# Shaping a minibinder against a YciI family protein

The starting design is a helical minibinder of 67 residues that lays its second and fourth helices against a YciI family protein from Rhizobium sp. WL3. All structures and outcomes here are computed rather than measured, and real binding may differ.

Target: MQYLLLIYENEEIFGGPDKMGPIMADLGPRHFAFSHELGEKMHAGAGLKGTEAATTVRTTAGKQTIHDGPFAETREQLGGFYLVEAEDLDAAIAIARKVPLGKDGAIEVRPLLPMPPGLATKR

Starting binder: SDIVDGLTEEEYEAIVQIFAFYGLEDYIAPSLDRESLKALVDRFSDDQKEALRKAVASIREILRASQ

Co-folded model of the target and the binder:
Amino acid sequence: MQYLLLIYENEEIFGGPDKMGPIMADLGPRHFAFSHELGEKMHAGAGLKGTEAATTVRTTAGKQTIHDGPFAETREQLGGFYLVEAEDLDAAIAIARKVPLGKDGAIEVRPLLPMPPGLATKR
Amino acid sequence: SDIVDGLTEEEYEAIVQIFAFYGLEDYIAPSLDRESLKALVDRFSDDQKEALRKAVASIREILRASQ
Repeated sequence: MQYLLLIYENEEIFGGPDKMGPIMADLGPRHFAFSHELGEKMHAGAGLKGTEAATTVRTTAGKQTIHDGPFAETREQLGGFYLVEAEDLDAAIAIARKVPLGKDGAIEVRPLLPMPPGLATKR
Repeated sequence: SDIVDGLTEEEYEAIVQIFAFYGLEDYIAPSLDRESLKALVDRFSDDQKEALRKAVASIREILRASQ
């Protein structure tokens, strides 16, 4: 089964050359270790730019609006993700506990809907 | 300095992966070949070079332990 691990952190940690020192000294190598250890069970992963680069397309009662910024303004913002293979939710949580975080943050574990083989081959 | 010249292919790829994952885009050239990375590192401050040396040391330990 596949699980999405959504990484939420304080946006002050993301991006920019002034963050290079802290990232390279700790979080960068820790994320490398995590993905390297997980190996083939890690299907995908990426860090995201900060919310200043976000655009929200919203549909309300069938009408679309577009505005700059994230879906919601919170202290912790979506900063990255991993897509992992795990036997069940307990195994996925065990993997999520290993995801490196700074001082504060959260990992949301969300199972994927299975893709039936017929749908994968049908356009 | 010689930080980039001393990297194995695996170490180099790990550094590129860290740059890509954290969106350190000011330090990512259109091509992250070794020459581009060397030019980038030459512009680093002493503190940034030291941070990179620490990352390389950590990566070497991670790769060695996985063998």

Binder Ala14, Ile18, Ile59, Ile62 and Leu63 surround target Phe32. Binder Phe21 reaches a target strand, forming a backbone hydrogen bond with Gly47, while its neighbour Tyr22 hydrogen-bonds to target His31. Further along, binder Phe19 and Ala55 meet target Met24, and binder Leu24 and Phe44 meet target Met20. Each candidate is compared with the baseline, the best design so far.

## Candidate 1

With p.Ile15Val and p.Leu52Glu, predicted binding is reduced. Both original side chains only graze target Met24, and the candidate has no reliable pose to inspect. Placing a charge near that methionine may be costly, but the two mutations cannot be separated.

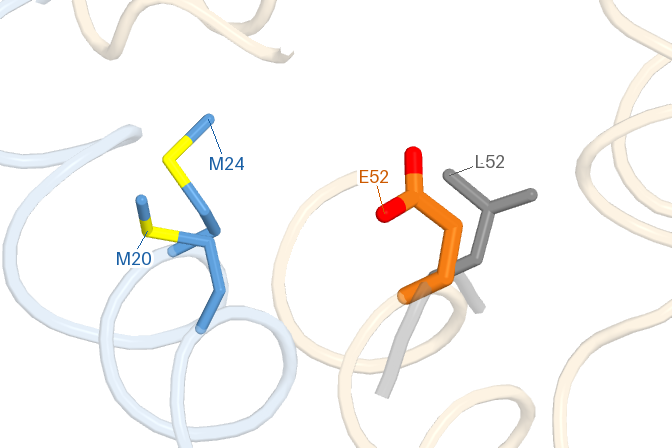
The p.Leu52Glu site near target Met20 and Met24, with the old side chain gray, the new one orange and target residues blue. These views use one predicted model apiece and draw its polar contacts as dashes; a bond that most other predictions lack is treated as absent in the text.

## Candidate 2

Combining p.Ala14Arg, p.Ile18Thr, p.Tyr27Pro and p.Leu52Lys greatly reduces predicted binding. In the baseline, binder Ala14 and Ile18 rest on target Phe32, and binder Tyr27 on target Pro17. The new arrangement is uncertain, though polar replacements plausibly suit the phenylalanine poorly.

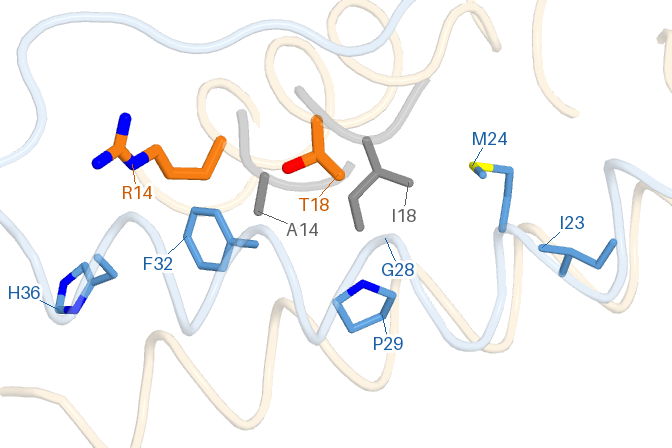
Mutations p.Ile18Thr and p.Ala14Arg, with target Gly28, Pro29 and Phe32.

## Candidate 3

The pair p.Ala55Met and p.Ile62Thr improves predicted binding and becomes the baseline. On helix 4, the longer Met55 keeps target Met24 and also reaches Pro29. Binder Thr62 retains target Phe32 and Ala33 and adds His36, a reasonable neighbour for a small polar group. Either gain may outweigh what is lost, including binder Ile18's contact with target Met24 and Pro29.

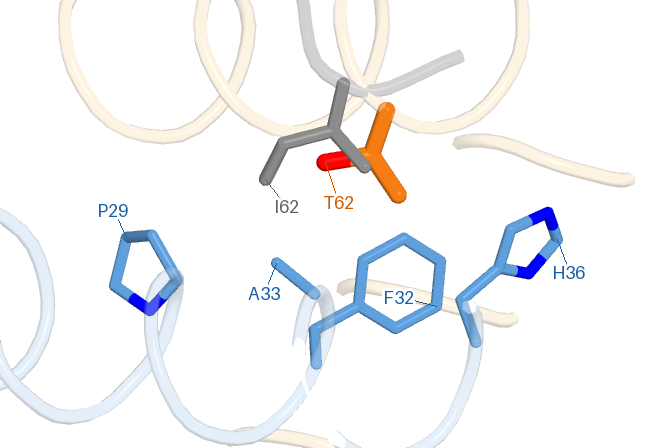
Mutation p.Ile62Thr, with target Phe32, Ala33 and His36.

## Candidate 4

After p.Phe19Leu and p.Ala51Pro, predicted binding is sharply reduced. Binder Leu19 lacks the ring's contact with target Met24, Pro51 gives up target Ala25, and binder Phe44 leaves both target methionines. Proline, having no backbone NH, may also strain helix 4.

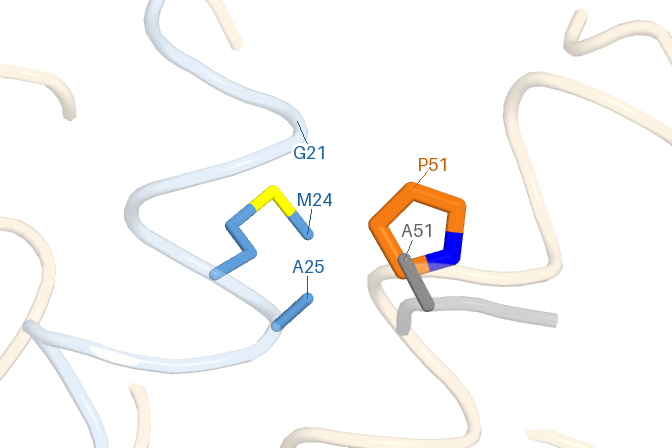
Mutation p.Ala51Pro, with target Gly21, Met24 and Ala25.

## Candidate 5

Introducing p.Phe19Arg and p.Leu24Phe reduces predicted binding. Binder position 19 again loses target Met24. In the binder loop, Phe24 picks up that methionine while dropping target Gly15, an exchange that apparently does not compensate.

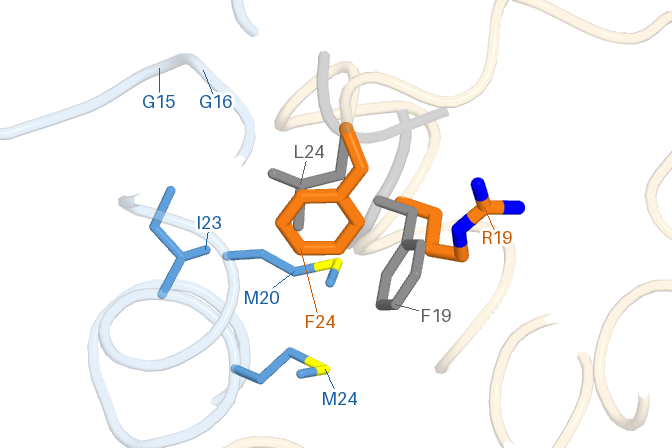
Mutations p.Leu24Phe and p.Phe19Arg, with target Met20, Ile23 and Met24.

## Candidate 6

Together, p.Phe19Met, p.Leu24Phe, p.Ala51Phe and p.Leu63Ile strongly reduce predicted binding. Both new rings touch target Met20, which binder Met19 only brushes, and Ile63 stays on target Phe32. Binder Tyr22 loses its hydrogen bond to target His31, suggesting that the added bulk disturbs neighbouring packing.

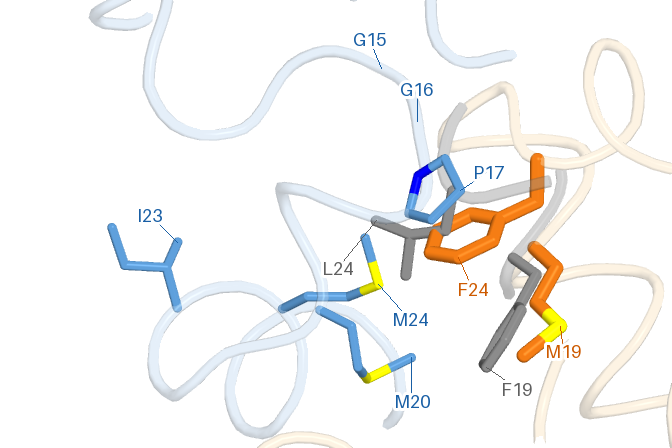
Mutations p.Leu24Phe and p.Phe19Met, with target Pro17, Met20 and Met24.

## Candidate 7

With p.Phe21Gln and p.Ser58Tyr, predicted binding is greatly reduced, and no dependable pose emerges. Binder Phe21 normally fits against target His31, Ala46, Gly47 and Tyr82, a surface that flexible, polar glutamine probably covers poorly. Tyrosine might also crowd target Pro29, where binder Ser58 sits.

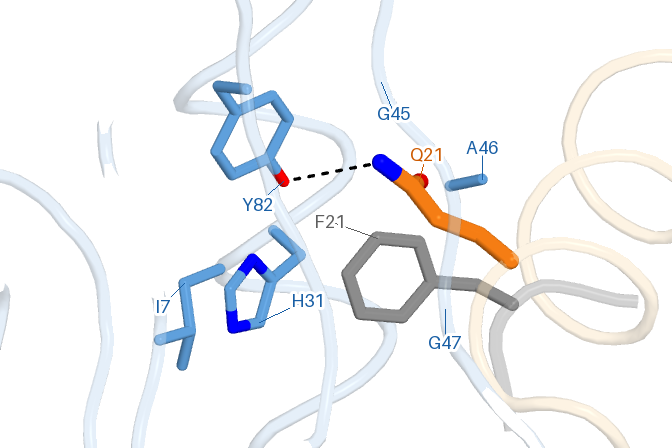
Mutation p.Phe21Gln, with target His31, Ala46, Gly47 and Tyr82.

## Candidate 8

The set p.Phe21Gln, p.Tyr22Phe, p.Ile59Leu and p.Thr62Ser leaves predicted binding much reduced. It alters side chains facing both target His31 and Phe32, and the binder's placement becomes uncertain. The recurrence of binder Gln21 casts suspicion on it without isolating its effect.

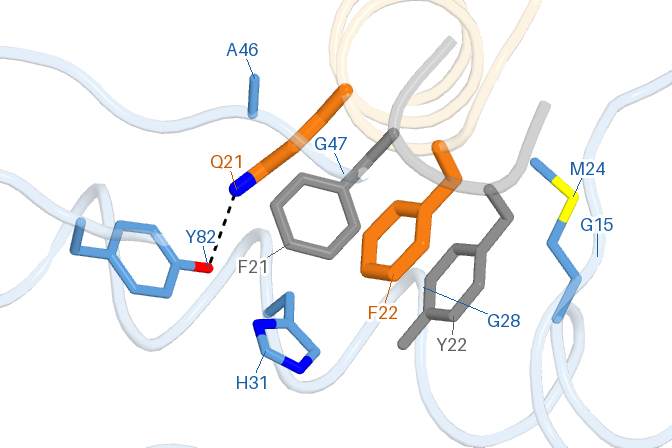
Mutations p.Tyr22Phe and p.Phe21Gln, with target Gly28, His31 and Tyr82.

## Candidate 9

Making p.Tyr22Trp, p.Leu52Glu, p.Ile59Phe and p.Ser66Ala sharply reduces predicted binding. Alanine cannot keep binder Ser66's hydrogen bond to target His36, and larger side chains may crowd target His31 and Phe32. Without a trustworthy pose, the cause remains open.

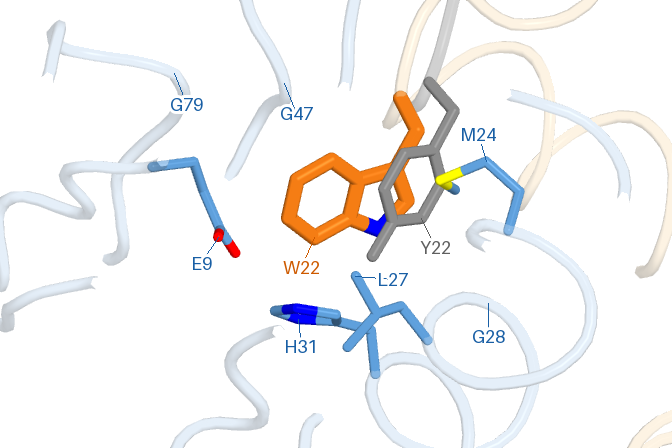
Mutation p.Tyr22Trp, with target Leu27, Gly28 and His31.

## Candidate 10

For p.Ile18Met with p.Leu63Phe, predicted binding is greatly reduced. Both original residues touch target Phe32, and binder Ile18 also lies against target Gly28. The replacements remain hydrophobic yet give no reliable pose, so shape probably matters here.

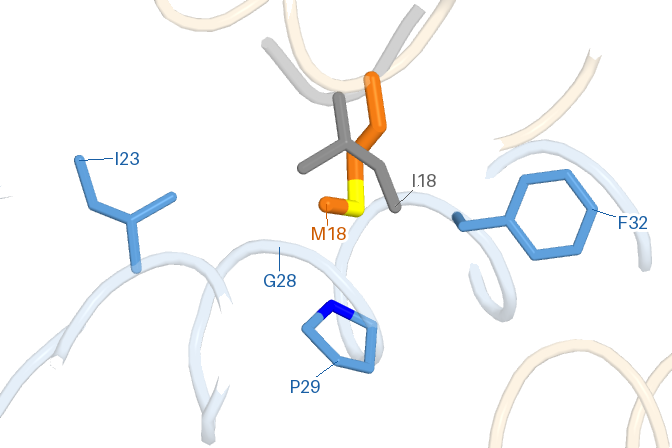
Mutation p.Ile18Met, with target Gly28, Pro29 and Phe32.

## Candidate 11

With p.Gly6Ser, p.Tyr22Phe, p.Ala51Asn and p.Ser58Gly, predicted binding is improved, and all four are carried forward. Binder Phe22 loses the hydrogen bond to target His31 but keeps its packing there, and trades target Ile23 for Phe14. The hydroxyl therefore seems dispensable.

Binder Asn51 retains target Gly21 and Ala25 but loses Met24, Gly58 only skims target Pro29, and Ser6 makes no lasting contact. These contacts do not clearly explain the gain.

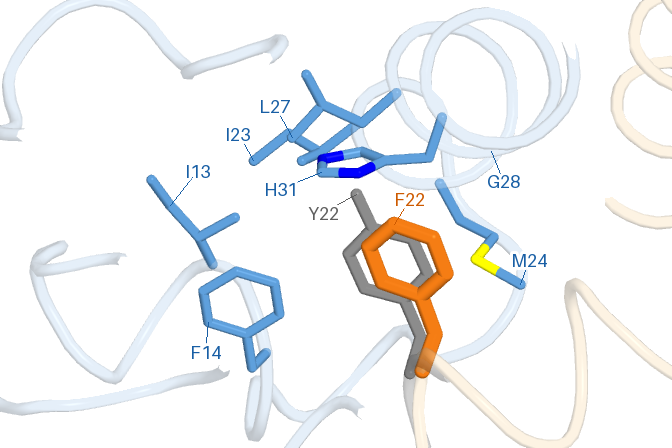
Mutation p.Tyr22Phe, with target Phe14, Leu27, Gly28 and His31.

## Candidate 12

The mutations p.Glu10Met and p.Glu25Ala leave predicted binding essentially unchanged, and neither is kept. Binder Glu10 only grazes target His36, while Glu25 and both replacements have no stable partner, as expected of peripheral positions. Binder Phe19 loses target Met24 without evident cost.

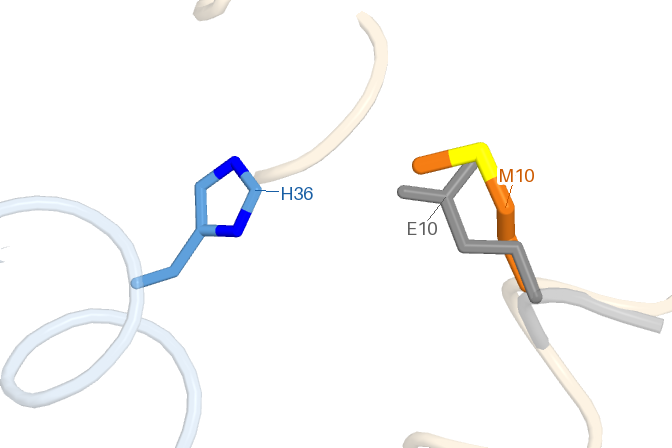
Mutation p.Glu10Met, with target His36.

## Candidate 13

Pairing p.Phe44Tyr with p.Ile59Val improves predicted binding, giving a new baseline. Each keeps its partner: Tyr44 meets target Met20, and Val59 target Phe32. The benefit may be indirect, since binder Gly23 gains a backbone hydrogen bond to target Lys19, and binder Asn51 and Leu52 settle against Met20. Binder Phe19 meanwhile leaves target Met24.

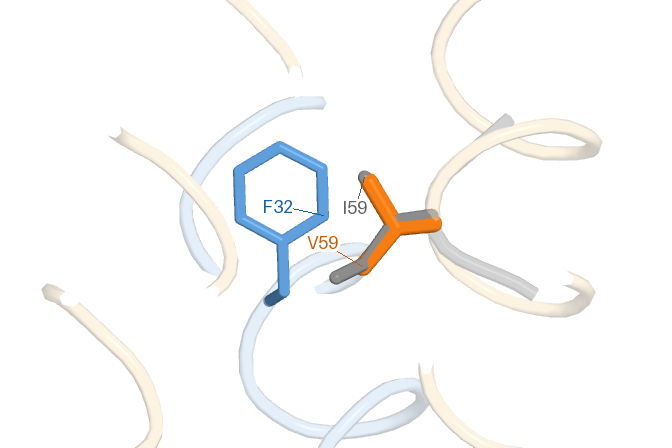
Mutation p.Ile59Val, with target Phe32.

## Candidate 14

After p.Gln17Arg, p.Phe22Val, p.Gln48Asp and p.Ser66Leu, predicted binding is strongly reduced and the pose shifts. Binder positions 17 and 66 lose their hydrogen bonds to target Ser35 and His36, and Val22 scarcely reaches target His31. Binder Asp48 adds contact with target Lys19, apparently too little to offset these losses.

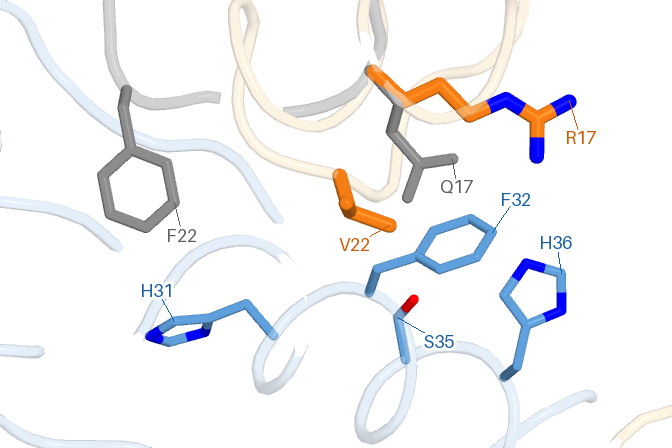
Mutations p.Phe22Val and p.Gln17Arg, with target His31, Ser35 and His36 and the old binder overlaid on the new pose.

## Candidate 15

Combining p.Phe19Tyr, p.Gly23Pro, p.Gln48Phe and p.Ser66Glu greatly reduces predicted binding. Binder Tyr19 moves from target Met20 to Met24, Phe48 disengages, and Glu66 preserves the bond to target His36. Hydrogen bonds from binder positions 23, 17 and 21 to target Lys19, Ser35 and Gly47, respectively, disappear. Replacing flexible glycine with proline may distort the end of helix 2.

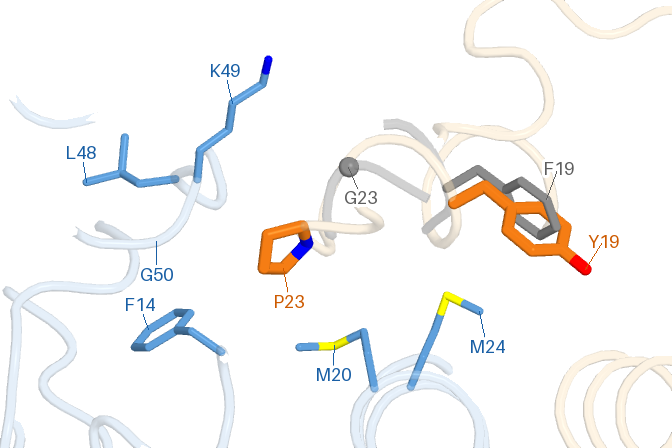
Mutations p.Gly23Pro and p.Phe19Tyr, with target Phe14, Met20 and Met24.

## Candidate 16

With p.Glu10Ala and p.Phe22Ser, predicted binding is reduced. Binder Ser22 keeps target Met24 but loses Phe14, Leu27, Gly28 and His31, and binder Gly23 no longer bonds to target Lys19. Since position 10 hardly engages the target, the missing ring is the likelier cause.

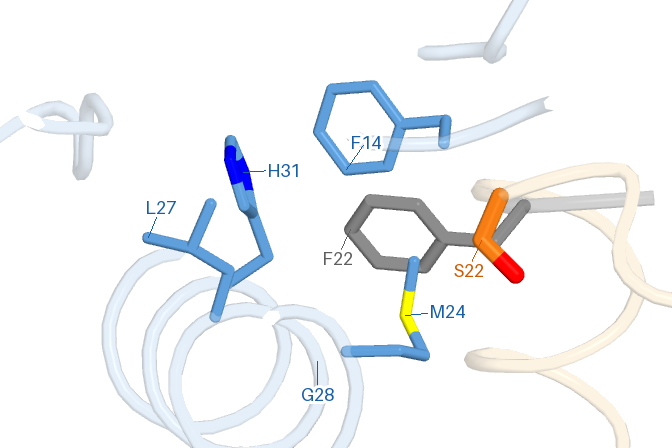
Mutation p.Phe22Ser, with target Phe14, Met24, Leu27 and His31.

## What the target asks of a binder

Candidate 13 is the best design, with predicted binding greatly improved over the start and a confidently modelled interface. It carries p.Gly6Ser, p.Tyr22Phe, p.Phe44Tyr, p.Ala51Asn, p.Ala55Met, p.Ser58Gly, p.Ile59Val and p.Ile62Thr.

Final binder: SDIVDSLTEEEYEAIVQIFAFFGLEDYIAPSLDRESLKALVDRYSDDQKENLRKMVAGVRETLRASQ

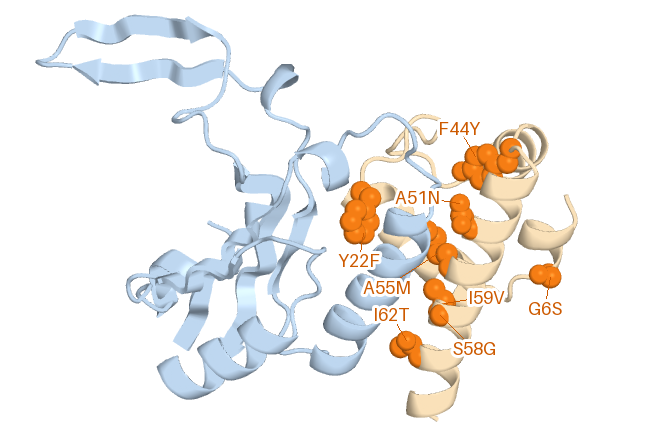
The final complex, with the target pale blue, the binder pale orange and side chains that differ from the start as orange spheres.

Because mutations always come in groups, single-position preferences are inferences. The predictions favor phenylalanines at binder positions 21 and 22, both against target His31, with the first reaching the strand at Gly47. Around target Phe32, they favor aliphatic side chains, namely binder Ala14, Ile18, Val59 and Leu63, edged by Thr62. Over target Met20 and Met24, they favor largely nonpolar cover from binder Phe19, Leu24, Tyr44, Leu52 and Met55. Binder Gln17, Gly23, Asn51 and Ser66 supply hydrogen bonds to target Ser35, Lys19, the Met20 backbone and His36, respectively.

On the binder, the predictions argue against removing the rings at 19, 21 or 22, placing charge at 52, putting proline at 23 or 51, and adding bulk to the cluster around target Phe32.